Interviewer: The target is 6,7-dimethyl-8-ribityllumazine synthase from a Gammaproteobacteria bacterium, and the binder is an 87-residue minibinder.

Target sequence: MSKEKYNILVISSEFNEDIVNNLYVGVKKCFENKKVLADIKEIKVPGAFELPYMAKQALDNNSKNIDCIITLGCVIKGETAHFEFISSACANALAQLTLQSKVPIMFGVITTYNKSQALDRSKTNFDNKDNLNIGYNVANAAIKTLITLKEI

Starting design: QDEEDEEDFEAMLAAAEKGMQAFLDEAEKARDDGDSDSDLQLLDLKAETFAATMNNQFRDYMSPDQEKAFNAAMDDILEEFREVLKR

Folding the sequences together gives this model.
Amino acid sequence: MSKEKYNILVISSEFNEDIVNNLYVGVKKCFENKKVLADIKEIKVPGAFELPYMAKQALDNNSKNIDCIITLGCVIKGETAHFEFISSACANALAQLTLQSKVPIMFGVITTYNKSQALDRSKTNFDNKDNLNIGYNVANAAIKTLITLKEI
Amino acid sequence: QDEEDEEDFEAMLAAAEKGMQAFLDEAEKARDDGDSDSDLQLLDLKAETFAATMNNQFRDYMSPDQEKAFNAAMDDILEEFREVLKR
């Protein structure tokens, strides 16, 4: 069987970084649990609005060495830019970037009403079957996408 | 839930619909350009992945009725998308 090792770039927002760091733990745990060989590198950006921009920059400068980009962030209602993030800019930027790229770009941003909800979505107790870590879930979607891409 | 939460749902739905419209516009272009079956399959995967990602991201903001409406709206656009790819 072919030894395939994926090059994964994770782009993480520094805003609410305690939450986002737990999402990153979830990404790594997912690749481990699914036994998918990956070289995972992380870069940081100030906030969630910078995620599509940095993904574009990474693709423009190094796309042949990137198999998948996973973006991670946390936006809590009442914090700056929450409503703008929800309403248009990031969804449209993600759609346009996805249309123009052969590299899958996964969007792992928590959007919640309060920090308690964000903590619930970033727990690192992965043996608990009720765990809802969004970083884990988006990594799982990334793995499924990468497998499907091999079949196309 | 109050008027602000309904405005949040409407904004989320509109943003997702606008993103899906970009995939539909691209499907029309791909059909007009005679793109390969593999390119059309990739575009289909991208559109489905985008729709699923939007649902997963916004899920906690939605009541069960709102989630049903959201998914119905995404499914309607995906159906149009696939009809274009079949032409």

How does the binder sit?

Designer: Its first helix lies along the target's helical surface, from F83 to L99. Its second reaches the target's strand residues M106 and F107, and the following loop meets Y113 and R121. All structures here, and all verdicts on whether binding rises, falls or holds, are computed rather than measured.

Interviewer: Is G19V harmful or helpful?

Designer: Very harmful, the prediction suggests. G19, in the first helix, grazes the target's N92 and A95. With valine, no reliable binding arrangement emerges, perhaps because a branched side chain has no room.

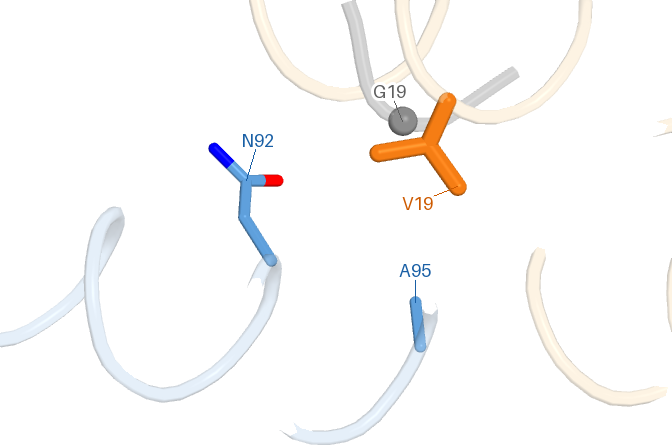
G19V beside target N92 and A95, with the old side chain gray, the new one orange and target residues blue. Only one of the repeated predictions is pictured each time, with dashes for its possible hydrogen bonds; the discussion ignores those that don't recur across predictions.

Interviewer: Could you say whether Y61I is favourable?

Designer: Yes, it is predicted to be, and it becomes the best design so far. This loop position gives up tyrosine's hydrogen bonds, including one to the target's H82. Isoleucine stays against the target's T111, T112 and Y113, and its backbone hydrogen-bonds to Y113. A smaller nonpolar group may seat the loop better.

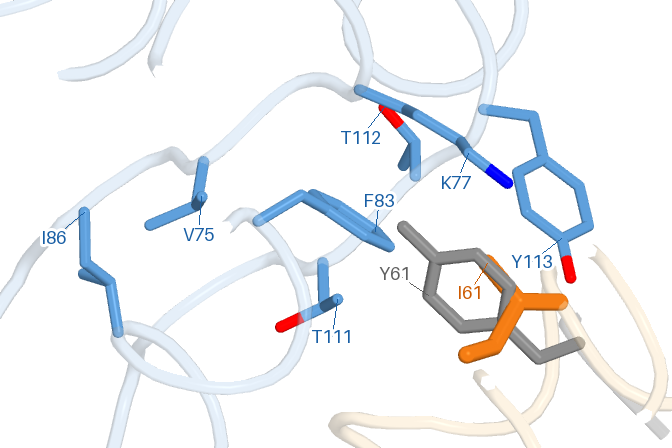
Y61I with target F83, T111, T112 and Y113.

Interviewer: Does M54A improve complementarity?

Designer: No, modelled binding is worse than in the best design so far. Methionine reaches from the second helix to the target's A91 and F107. Alanine makes no lasting contact and probably leaves a gap.

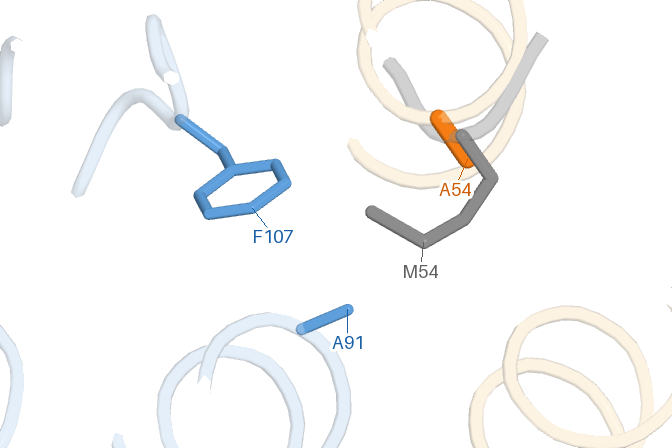
M54A with target A91 and F107.

Interviewer: Should I expect T53N to leave binding intact, or change it?

Designer: Expect a change for the better, so it joins Y61I. Both residues rest against the target's F107 from the second helix. The binder's Q57 gains a backbone hydrogen bond to target T111 while its F58 loses touch there, so the contacts offer no clear explanation.

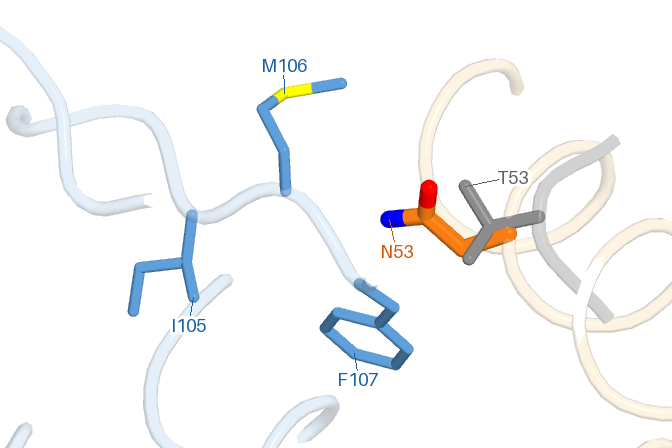
T53N with target I105, M106 and F107.

Interviewer: Is L43F harmful or helpful?

Designer: Very harmful, according to the prediction. This second-helix leucine only brushes the target's L99, and phenylalanine makes fuller contact. That doesn't explain the loss, though the ring might crowd the binder's own helices.

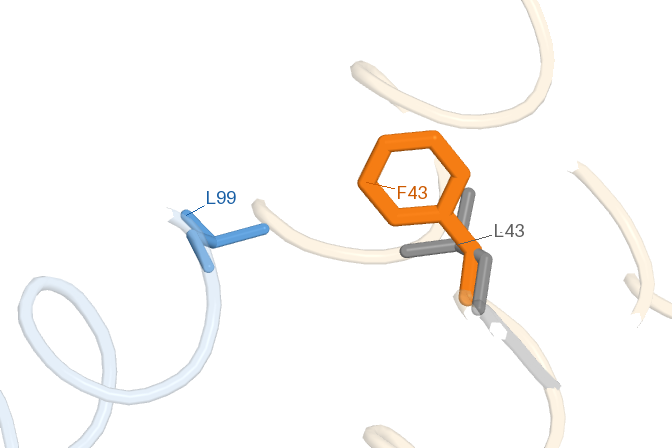
L43F with target L99.

Interviewer: Would F23I be a favourable change?

Designer: No, it is predicted to be unfavourable. The first-helix phenylalanine covers the target's T98 and L99, whereas isoleucine keeps only L99. This patch seems to suit a broad ring.

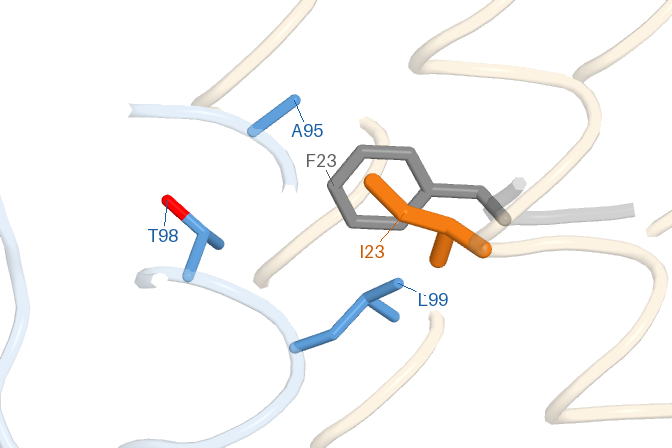
F23I with target A95, T98 and L99.

Interviewer: Does Q57F improve the fit?

Designer: Yes, predicted binding improves, and the best design so far becomes Y61I+T53N+Q57F. Glutamine, in the second helix, hydrogen-bonds to the backbone of the target's S87. Phenylalanine instead nestles among target S87, C90, F107 and V109, keeping a backbone hydrogen bond to T111. Filling that largely nonpolar hollow probably outweighs the lost polar contact.

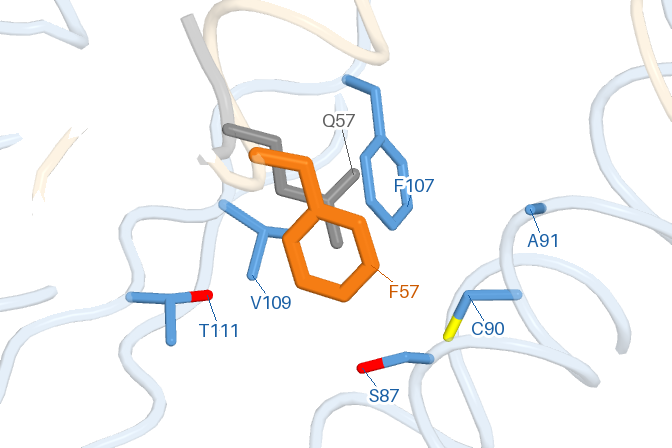
Q57F with target S87, C90, F107, V109 and T111.

Interviewer: Should I expect D60S to preserve binding, or change it?

Designer: Expect a change for the worse. The loop aspartate forms a salt bridge with the target's R121. Serine offers a hydrogen bond but no charge, which likely makes it a poorer partner.

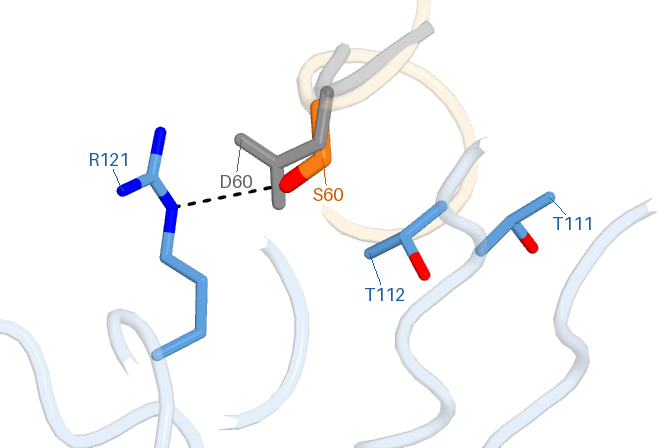
D60S with target T111, T112 and R121.

Interviewer: Is E7Q harmful or helpful?

Designer: Neither, as modelled, and it isn't kept. Both residues merely skim the target's E84 from the first helix, so removing the like charge seems to matter little.

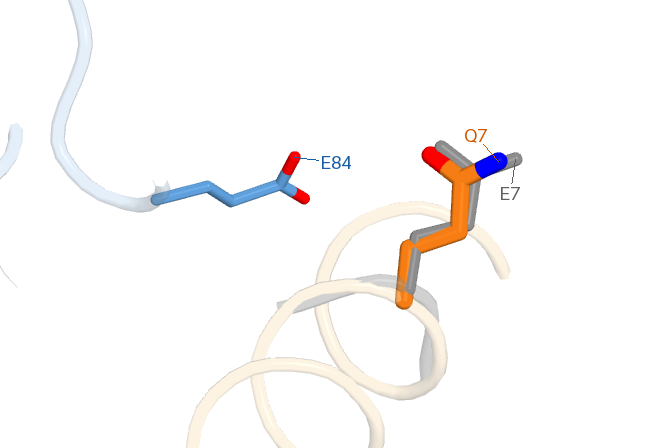
E7Q with target E84.

Interviewer: Could you say whether N53Y is favourable?

Designer: It is predicted to be strongly unfavourable. In the best design so far, N53 touches the target's L94, M106 and F107 and hydrogen-bonds to the backbone of I105 and F107. Tyrosine keeps only the F107 contact, without those bonds. It is probably too large to sit against the strand.

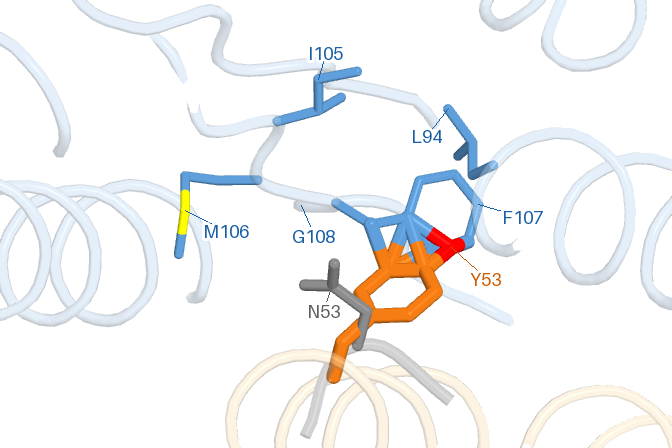
N53Y with target L94, I105, M106 and F107.

Interviewer: Does M54V improve complementarity?

Designer: No, computed binding worsens sharply. Methionine lies against the target's A91, which valine hardly reaches, and the binder's N53 loses target M106. A short side chain branched near the backbone may both underfill the site and suit the helix poorly.

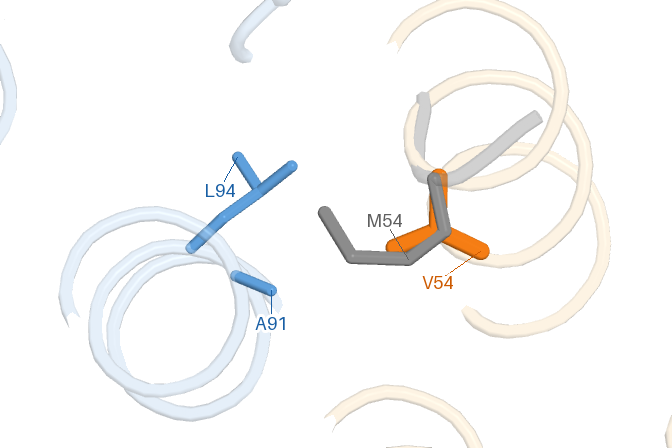
M54V with target A91 and L94.

Interviewer: Should I expect M54T to leave binding intact?

Designer: Expect a large change for the worse. Threonine loses the target's A91 and only grazes F107, while the binder's F50 and N53 both lose target L94. Alanine, valine and threonine all lack methionine's reach, which may be their shared problem.

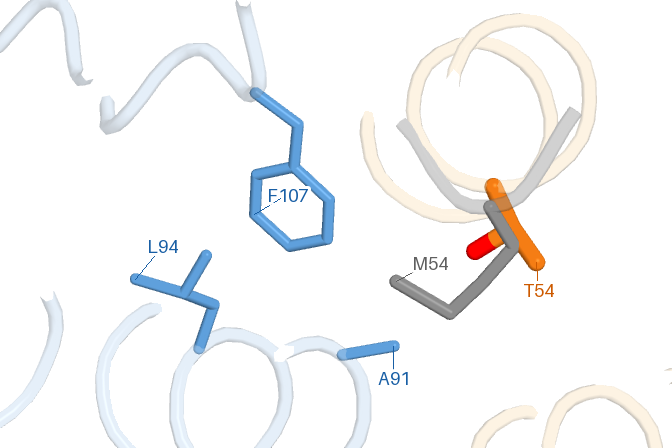
M54T with target A91, L94 and F107.

Interviewer: Is F57Y harmful or helpful?

Designer: Harmful, by the prediction. Tyrosine keeps the ring's contacts, touches the target's T111 and hydrogen-bonds to the backbone of S87. But the binder's F58 loses target F83 and S87, so accommodating the hydroxyl may displace its neighbour.

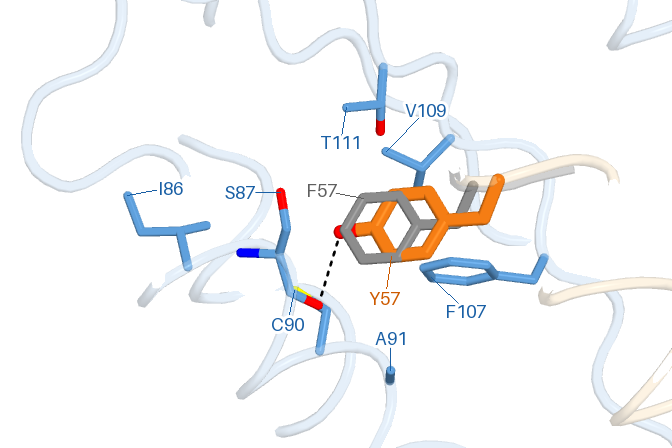
F57Y with target S87, C90, F107, V109 and T111.

Interviewer: Would N53H be favourable?

Designer: No, the modelled effect is unfavourable. Histidine still touches the target's L94, M106 and F107, but loses the hydrogen bonds to the strand's backbone. As with tyrosine, this suggests that asparagine's small amide has the geometry to make them.

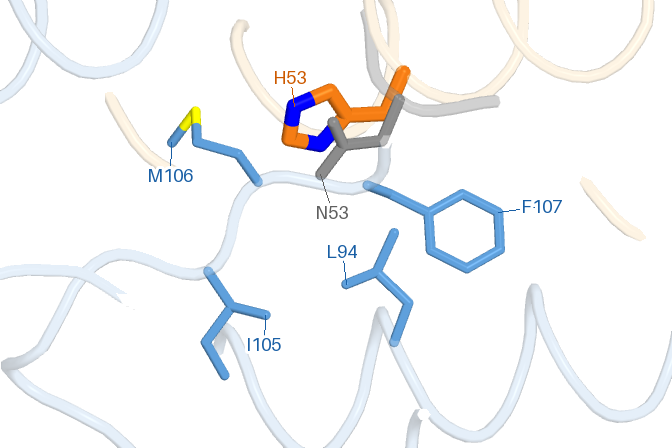
N53H with target L94, I105, M106 and F107.

Interviewer: Does G19A improve the fit?

Designer: No, predicted binding is much worse. Glycine just brushes the target's A95, and alanine adds only faint contact with A91 and N92. Meanwhile the binder's N53 and F57 lose target M106 and C90, respectively. Even a methyl group may prop the helices apart, consistent with the valine variant.

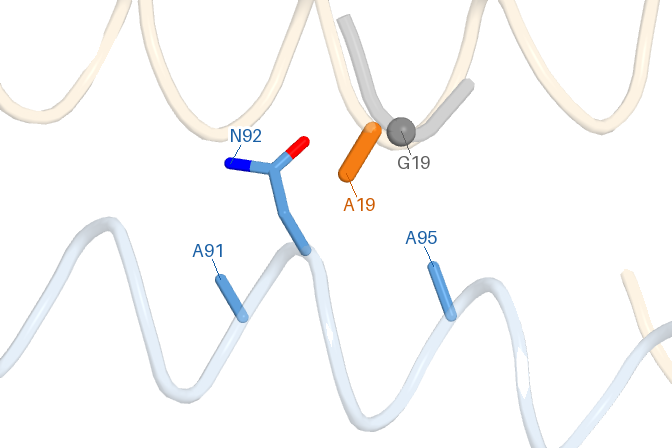
G19A with target A91, N92 and A95.

Interviewer: Should I expect S38T to preserve binding, or change it?

Designer: Expect it to stay about the same, so serine remains. Threonine firms up a faint second-helix contact with the target's last residue, I152, but this edge seems to contribute little.

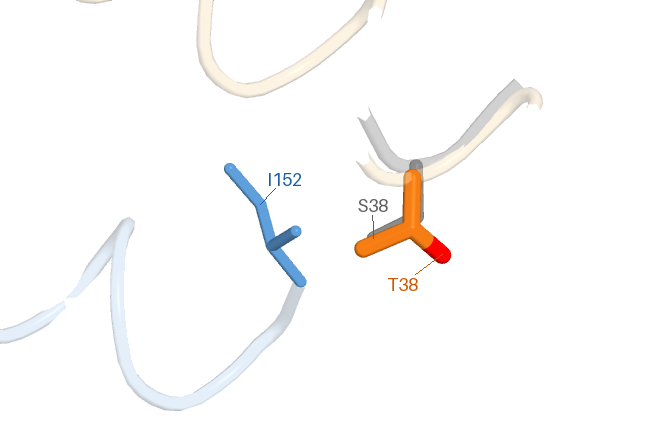
S38T with target I152.

Interviewer: Is L42Q harmful or helpful?

Designer: Neither, in the prediction, and leucine stays. This second-helix position trades the target's K102 for I152, and the binder's K46 loses its hydrogen bond to the backbone of target T98. The site apparently tolerates a polar side chain.

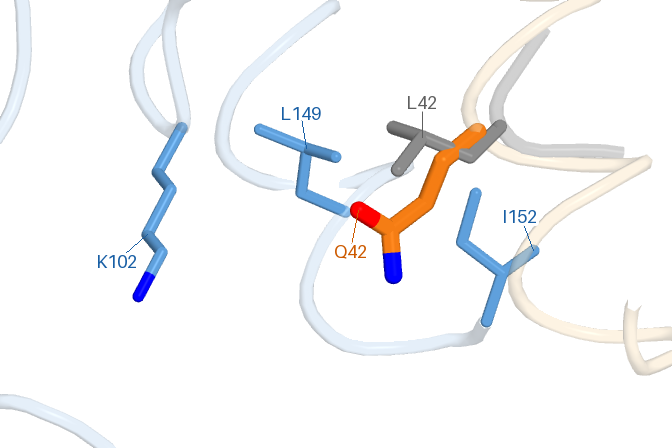
L42Q with target K102, L149 and I152.

Interviewer: Could you say whether F50D is favourable?

Designer: It is predicted to be highly unfavourable. Phenylalanine, in the second helix, covers the target's L94 and A95. Aspartate keeps only A95, and the binder's N53 loses L94 too. Putting a charge against this nonpolar patch is probably costly.

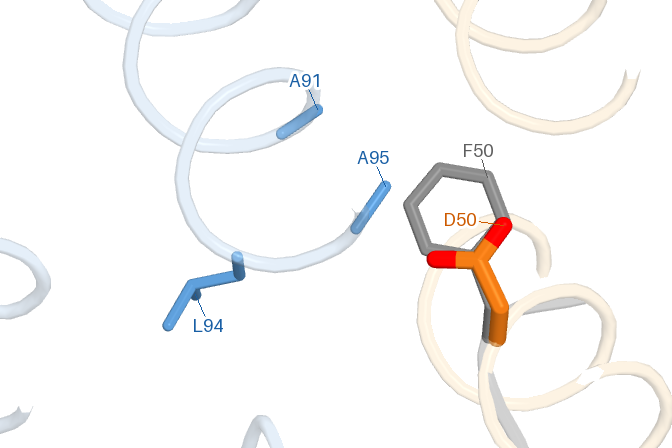
F50D with target A91, L94 and A95.

Interviewer: Does D60E improve complementarity?

Designer: No, modelled binding is essentially unchanged, so aspartate stays. Glutamate keeps the salt bridge with the target's R121 and also touches T112. Taken with the serine variant, this suggests that charge matters more than length.

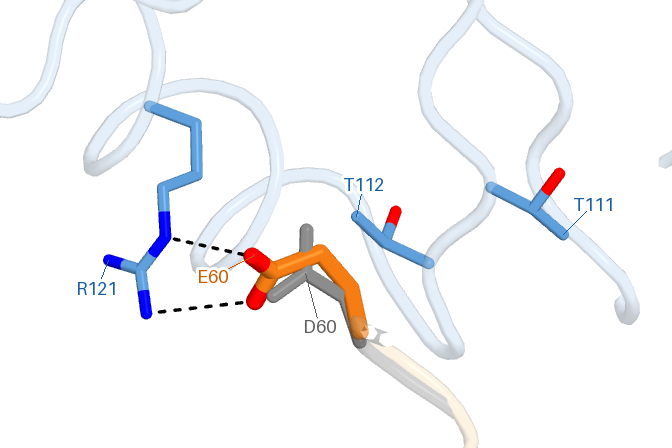
D60E with target T111, T112 and R121.

Interviewer: Which design is best overall?

Designer: The one carrying Y61I+T53N+Q57F. It is predicted to bind far better than the start, and its interface is modelled with confidence.

Final design: QDEEDEEDFEAMLAAAEKGMQAFLDEAEKARDDGDSDSDLQLLDLKAETFAANMNNFFRDIMSPDQEKAFNAAMDDILEEFREVLKR

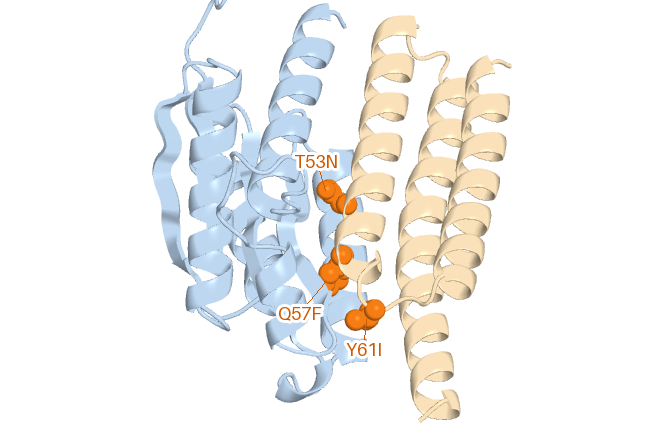
The final complex, with the target pale blue, the binder pale orange and side chains that differ from the start as orange spheres.

Interviewer: What does this target want from a binder?

Designer: The predictions favor a nonpolar core on the second helix: F50 against the target's L94 and A95, a long M54 reaching A91, and F57 in the hollow by C90, F107 and V109. Beside these, they favor asparagine at binder position 53, hydrogen-bonding to the target's strand.

On the first helix, they favor glycine at 19 and phenylalanine at 23, over the target's T98 and L99. In the binder's loop, they favor an acidic residue at 60 for the target's R121, and isoleucine over tyrosine at 61. Binder positions 7, 38 and 42 tolerate the mutations tried.

The predictions argue against added bulk at 19 or 43, rings at 53, short side chains at 54, aspartate at 50, a hydroxyl on the ring at 57, and losing the charge at 60.